Target, competence protein ComFB from Eubacteriales (possibly a single domain of it): MHLFNVMETLVMDVIDETVKQKKLCDCPRCRLDTAAIALNNLPPVYVVTAEGQSIKSNFSQYRIDAMRMVAKAVEVVKHQPHHKAGA

Starting design, a 123-residue nanobody numbered sequentially along its chain: QVQLQESGGGLVQAGGSLRLSCTASGRTSSIKTMGWFRQAPGKEREFVATVFWKEGLTDYADSVKGRFTISRDNAKNTVYLQMNSLKPEDTAVYYCAAARRLTMDDESEYDYWGQGTQVTVSS

The site on ComFB was largely helical. One stretch supplied Val6, Glu8, Thr9, Leu10, Asp13, Val14, Asp16 and Glu17, and another supplied Lys56, Phe59 and Arg63. Strand residues Phe4 and Val47 and loop residues including Ser54 and Ile55 completed the surface. All structures and binding effects were computational predictions, and none was measured.

In the starting complex, the nanobody's CDR1 and CDR3 faced the acidic side chains, CDR2 lay over the target's Phe4, Ile55 and Phe59, and framework residues approached the target's Lys56. Each step tested a mutation in the nanobody against the working design, the best sequence found up to that point.

## Step 1: L57I

L57I left predicted binding about unchanged. In CDR2, Leu57 had packed against the target's Phe4 and Ile55, whereas the isomeric Ile57 reached only Phe4. Elsewhere, the binder's Phe52 gained contact with the target's Thr9, while the binder's Glu55 left the target's Phe4 and salt bridges to the target's Asp16 and Lys56 were lost. The contacts did not explain why these losses cost so little. Leucine was retained.

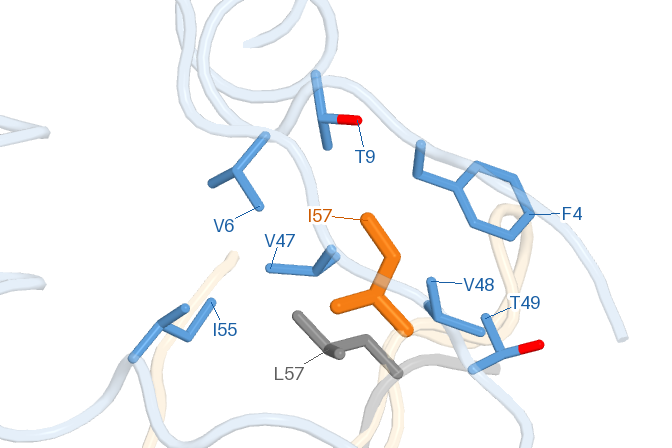
L57I near target residues Phe4, Val6 and Ile55, with the old side chain in gray, the new one in orange and the target's residues in blue. Dashes in these pictures mark polar contacts in a single prediction; a bond that most other predictions lack is treated as absent in the text.

## Step 2: K32Y

Judged against the working design, the K32Y variant's predicted hold on the target was far looser. Lys32, in CDR1, had formed salt bridges with the target's Asp13 and Asp16. With tyrosine there, the complex could not be modelled reliably. A neutral aromatic ring probably could not replace a flexible, positively charged side chain beside these carboxylates. The mutation was discarded.

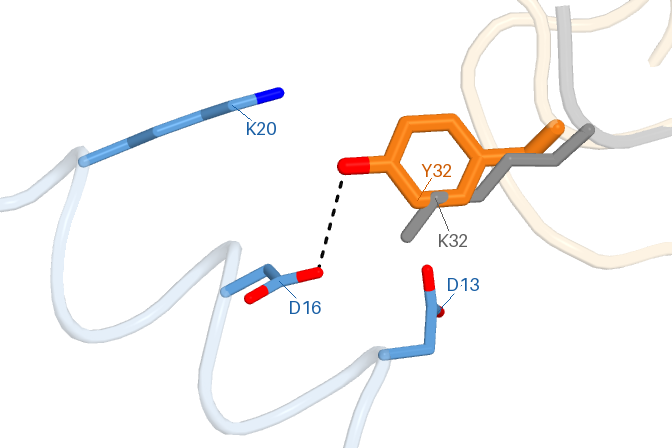
K32Y beside target residues Asp13, Asp16 and Lys20.

## Step 3: L57A

Incorporating L57A sharply reduced predicted affinity, and no dependable binding arrangement emerged. Alanine's methyl group is much shorter than the leucine side chain that had covered the target's Phe4 and Ile55. Since isoleucine had been tolerated, this CDR2 position appeared to need substantial nonpolar bulk. Leu57 stayed.

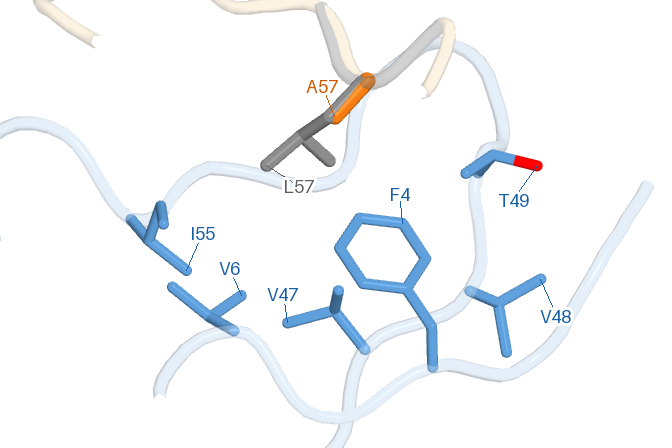
L57A, with the variant laid onto the earlier design's pose, near target residues Phe4, Val6 and Ile55.

## Step 4: F52L

The binder with F52L was predicted to underperform the working design by a wide margin. Phe52, in CDR2, had rested against the target's Phe59, while the leucine variant could not be placed on the target with confidence. Leucine is also hydrophobic, so the loss suggested that the size or flat face of an aromatic ring mattered here. The mutation was not kept.

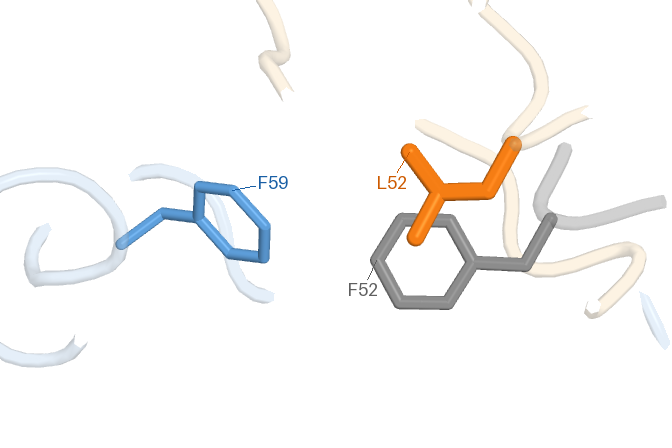
F52L next to target residue Phe59.

## Step 5: R101F

R101F ranked far below the working design in predicted binding. Arg101, in CDR3, had made salt bridges with the target's Asp13 and Glu17 and had packed along Glu17, although it also lay near the like charge of the target's Arg63. The phenylalanine variant gave no trustworthy model of the complex. Any relief from that repulsion was presumably outweighed by the loss of the ion pairs, and arginine was retained.

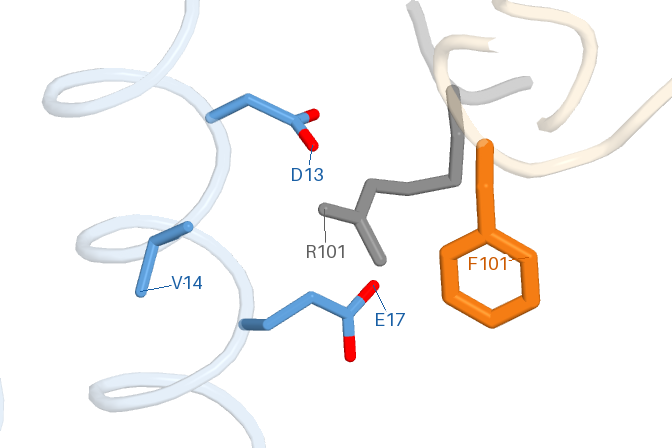
R101F beside target residues Asp13, Val14 and Glu17.

## Step 6: F52W

Against the target, the F52W variant was predicted to perform better than the working design. Where phenylalanine had touched only the target's Phe59, tryptophan kept that contact and extended to Val6, Thr9 and Ile55. The larger indole ring probably filled a mostly nonpolar surface that phenylalanine had covered only in part, which also fitted the poor result with the smaller leucine. This variant became the working design.

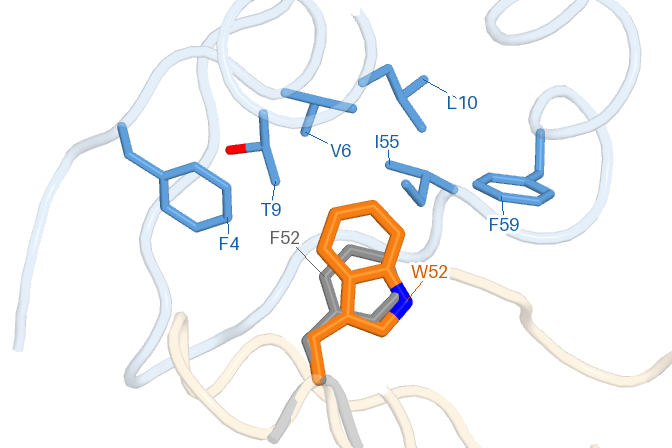
F52W among target residues Phe4, Val6, Thr9, Leu10, Ile55 and Phe59.

## Step 7: M104L

M104L weakened predicted binding. Met104, in CDR3, had packed against the target's Ile55, Lys56 and Phe59, and leucine no longer reached Ile55. The binder's Trp52, Leu57 and Asp59 also lost packing with the target's Val6, Ile55 and Ser54, respectively. A new hydrogen bond from the binder's Thr58 to the backbone of the target's Ala50, and a salt bridge from the binder's Asp105 to the target's Lys56, did not compensate. Methionine's longer, unbranched chain probably fitted this space better, and it was kept.

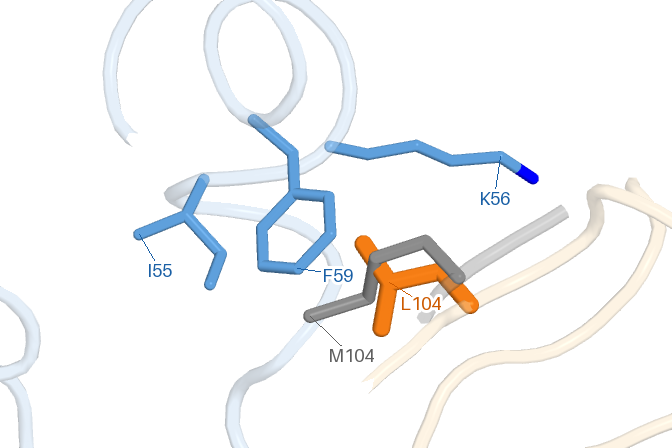
M104L against target residues Ile55, Lys56 and Phe59.

## Step 8: E109Q

Relative to the working design, the E109Q variant had a looser predicted hold on the target. Glu109, in CDR3, had formed a salt bridge with the target's Arg63. Glutamine, similar in size but uncharged, made no persistent contact with the target in this model. Losing the link to Arg63 altogether was the likely cause, and glutamate remained.

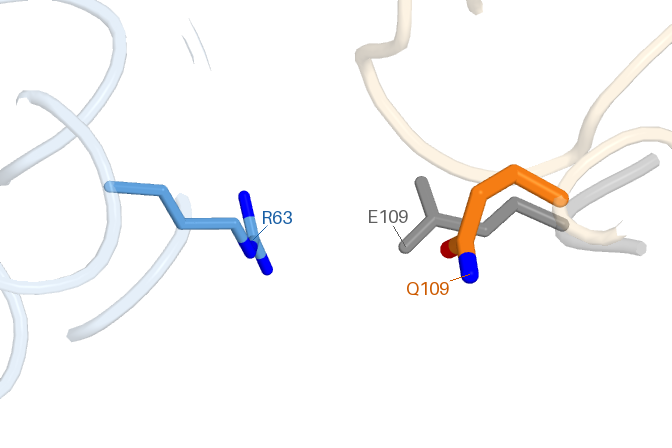
E109Q near target residue Arg63.

## Step 9: E55R

Incorporating E55R boosted predicted affinity. In CDR2, Glu55 had packed against the target's Phe4 and Thr9, whereas arginine touched only Phe4, so the contacts alone did not account for the gain. One possible explanation was the removal of a negative charge from the vicinity of an acidic target helix carrying Glu8 and Asp13. The mutation joined F52W in the working design.

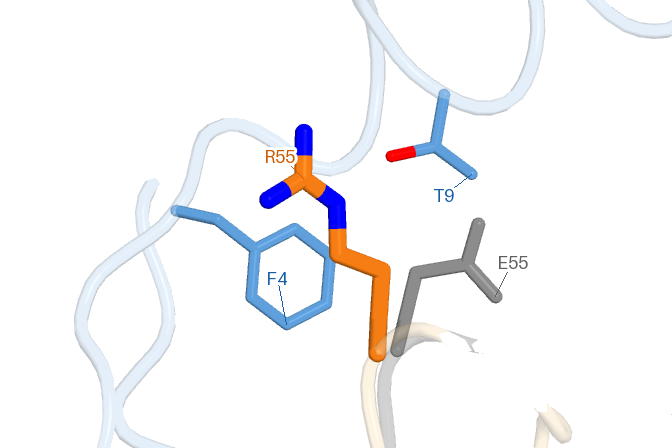
E55R beside target residues Phe4 and Thr9.

## Step 10: M104L

With Arg55 now present, the binder with M104L was again predicted to underperform the working design. Methionine had contacted the target's Ile55 and Phe59, while leucine lay against Lys56 and Phe59. The binder's Lys32 and Leu57 gained packing with the target's Asp13 and Gly52, respectively, and the binder's Arg55 hydrogen-bonded to the target's Thr9. However, the salt bridge to the target's Asp16 disappeared, as did packing of the binder's Phe47 on the target's Lys56 and of the binder's Trp52 on the target's Val6.

In both tests, leucine missed the target's Ile55 and Trp52 lost its contact with Val6. This suggested that Met104 helped to seat the neighbouring hydrophobic contacts, and it was retained.

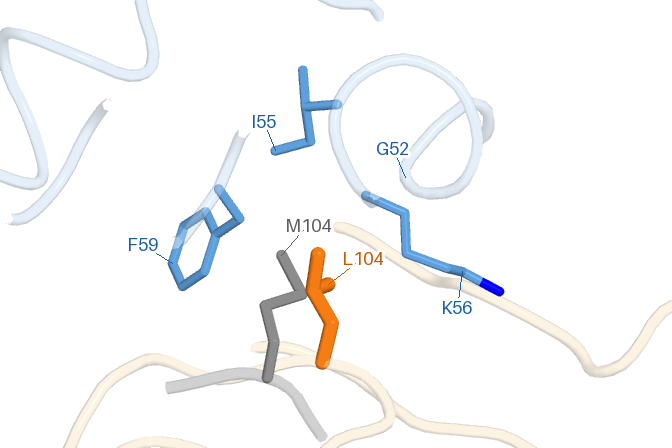
M104L near target residues Gly52, Ile55, Lys56 and Phe59.

## Step 11: L102I

L102I ranked above the working design in predicted binding. Leu102, in CDR3, had packed against the target's Thr9, Leu10 and Asp13 and had made a backbone hydrogen bond to Arg63. Isoleucine preserved these interactions and added packing on the target's Phe59 and a backbone hydrogen bond to Asp13, although the binder's Trp52 lost contact with the target's Leu10. Branching closer to the backbone may have positioned both side chain and main chain more favorably between the target helices. The mutation was carried forward with F52W and E55R.

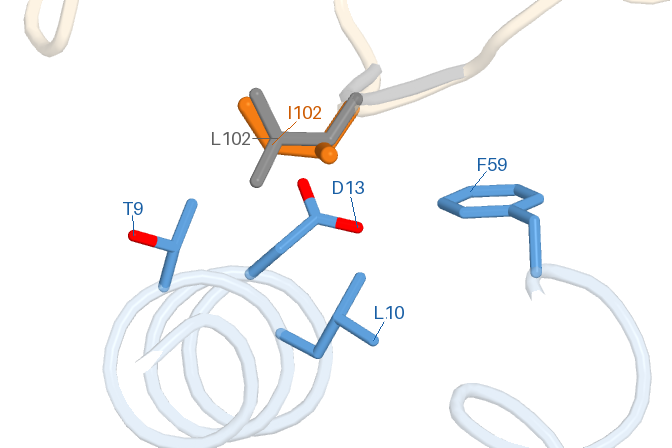
L102I among target residues Thr9, Leu10, Asp13 and Phe59.

## Step 12: K32Y

Against the target, the K32Y variant was predicted to perform far worse than the updated working design. Lys32 had still been paired with the target's Asp13 and Asp16, and tyrosine once more left the complex without a credible model. The gains in CDR2 and CDR3 apparently could not make up for the loss of this charged anchor. Lysine was kept.

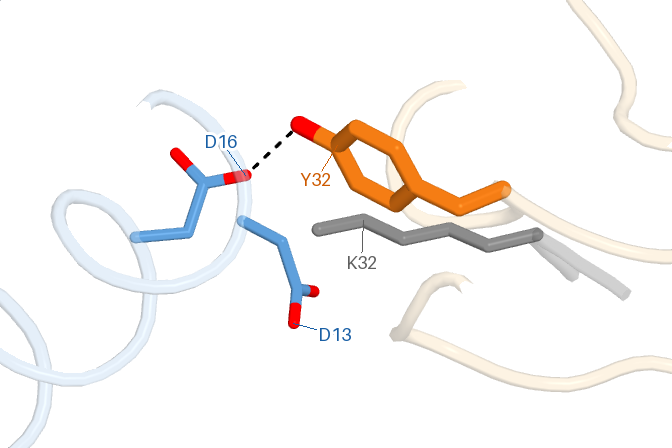
K32Y next to target residues Asp13 and Asp16.

## Step 13: E109Q

In the current background, E109Q left predicted binding essentially unchanged. The salt bridge to the target's Arg63 was replaced by a hydrogen bond from glutamine to the same residue, an interaction that had been absent in step 8. Together, these results suggested that a polar link to Arg63 mattered more than the charge itself, and that glutamine supplied it less consistently. The working design kept Glu109.

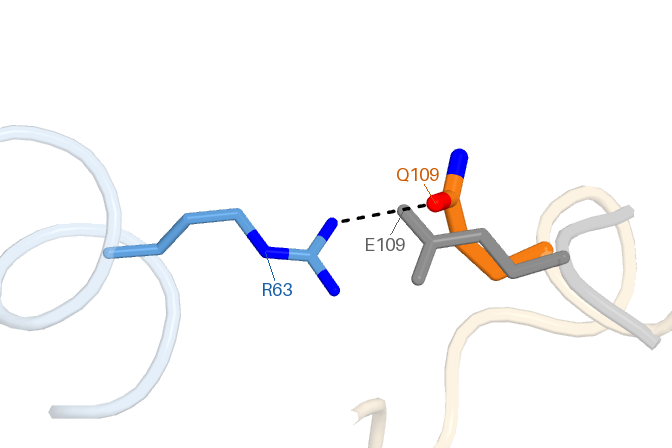
E109Q beside target residue Arg63.

## Step 14: T103S

Compared with the working design, the T103S variant's predicted hold on the target was neither firmer nor looser. Both threonine and serine at this CDR3 position only grazed the target's Phe59 and Arg63. The methyl group that distinguishes them therefore seemed to contribute little. Threonine was left in place.

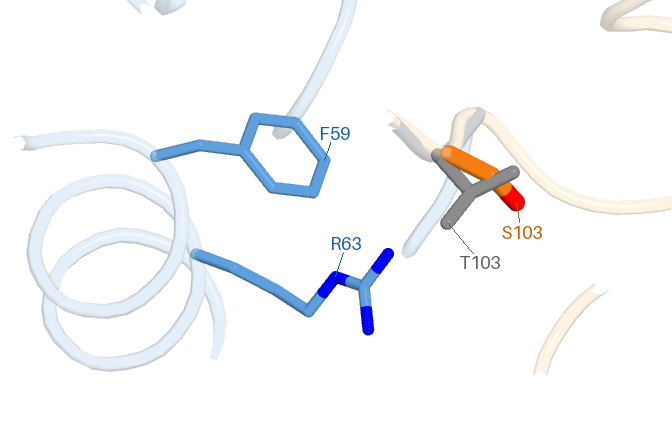
T103S near target residues Phe59 and Arg63.

## Step 15: L57I

Incorporating L57I into the current working design reduced predicted affinity. Isoleucine stayed on the target's Phe4 but exchanged contact with the target's Ile55 for Thr49. The binder's Trp52 lost its packing on the target's Phe4, and the binder's Asp59 lost both its packing on the target's Ser54 and its hydrogen bond to the backbone of the target's Ile55.

The same mutation had been neutral in step 1, when these particular neighbouring losses did not occur. Nonpolar bulk may have sufficed then, with side-chain shape becoming more important once the larger Trp52 shared the patch. Leu57 was retained.

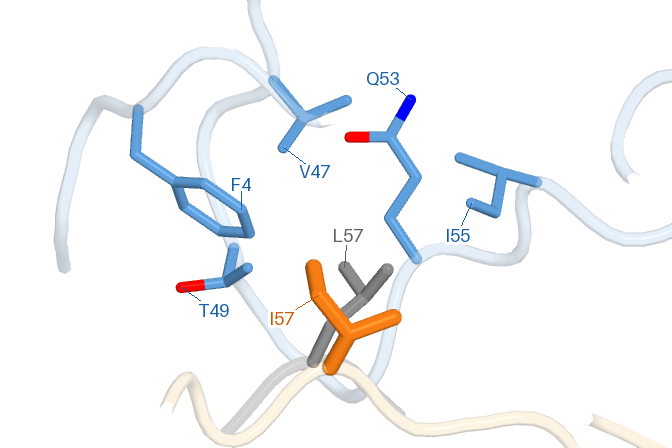
L57I near target residues Phe4, Thr49 and Ile55.

## Step 16: R101Y

The binder with R101Y was predicted to fall far short of the working design. Arginine had packed against the target's Asp13 and Glu17 and formed salt bridges with both, whereas tyrosine made only glancing contact with Asp13 and Arg63. Adding a hydroxyl to the ring thus did not avoid the large loss seen with phenylalanine. Both results pointed to a need for a long, positively charged side chain, and Arg101 stayed.

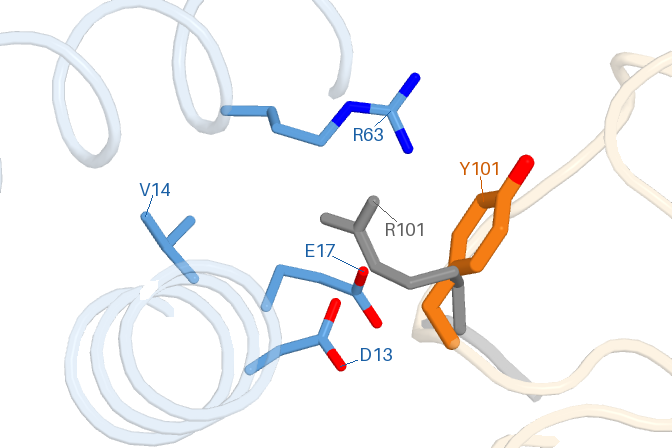
R101Y among target residues Asp13, Val14, Glu17 and Arg63.

## Step 17: R55Q

R55Q ranked about level with the working design in predicted binding. By this stage, Arg55 formed a salt bridge with the target's Glu8 as well as packing on Phe4. Glutamine gave up that bridge but packed against the target's Phe4 and Thr9, as the original glutamate had. The earlier benefit of E55R therefore probably owed more to removing a negative charge than to adding a positive one. Arginine was retained.

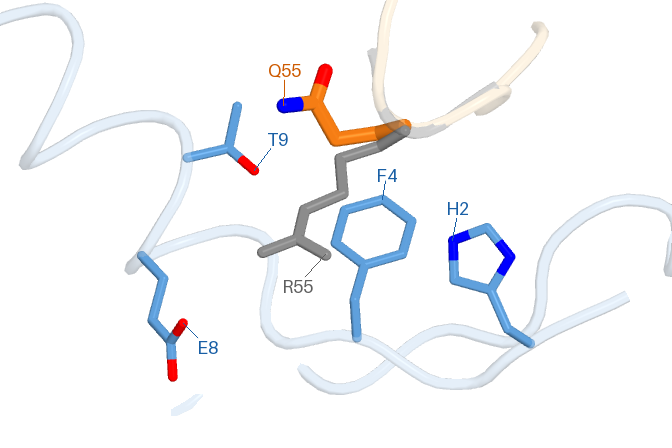
R55Q beside target residues His2, Phe4, Glu8 and Thr9.

## Final design

The best design carried F52W, E55R and L102I. It was predicted to bind far better than the starting nanobody, and its interface was modelled with confidence.

Final sequence: QVQLQESGGGLVQAGGSLRLSCTASGRTSSIKTMGWFRQAPGKEREFVATVWWKRGLTDYADSVKGRFTISRDNAKNTVYLQMNSLKPEDTAVYYCAAARRITMDDESEYDYWGQGTQVTVSS

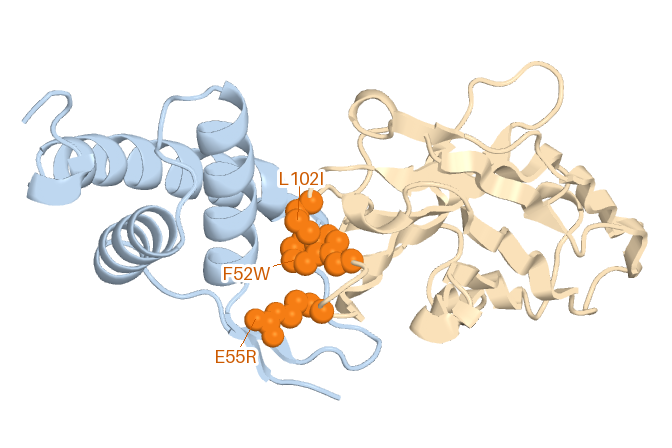
The whole final complex, with the target in pale blue, the binder in pale orange and the side chains changed by F52W, E55R and L102I as orange spheres.

## What the predictions favored

The predictions favored positive charge opposite the target's acidic helix, with the binder's Lys32 pairing with Asp13 and Asp16, and its Arg101 with Asp13 and Glu17. Every aromatic replacement tried at these positions caused a large predicted loss.

The adjoining nonpolar surface, built around the target's Phe4, Val6, Leu10, Ile55 and Phe59, favored large, closely fitted side chains. In the binder, these were tryptophan at 52, leucine at 57, isoleucine at 102 and methionine at 104. Smaller residues at 52 or 57 were strongly disfavored, and even conservative exchanges such as M104L, or L57I in the later background, weakened predicted binding.

At binder position 55, the predictions favored arginine or glutamine over glutamate. Position 109 benefited from a polar link to the target's Arg63, provided most consistently by glutamate, while position 103 accepted threonine or serine. The binder's Phe47, Asp59 and Asp105 held the region around the target's Lys56 but were never varied, so their preferences remained untested. Overall, the predictions favored a binder that kept its basic anchors, filled the hydrophobic patch closely and avoided an acidic residue at position 55.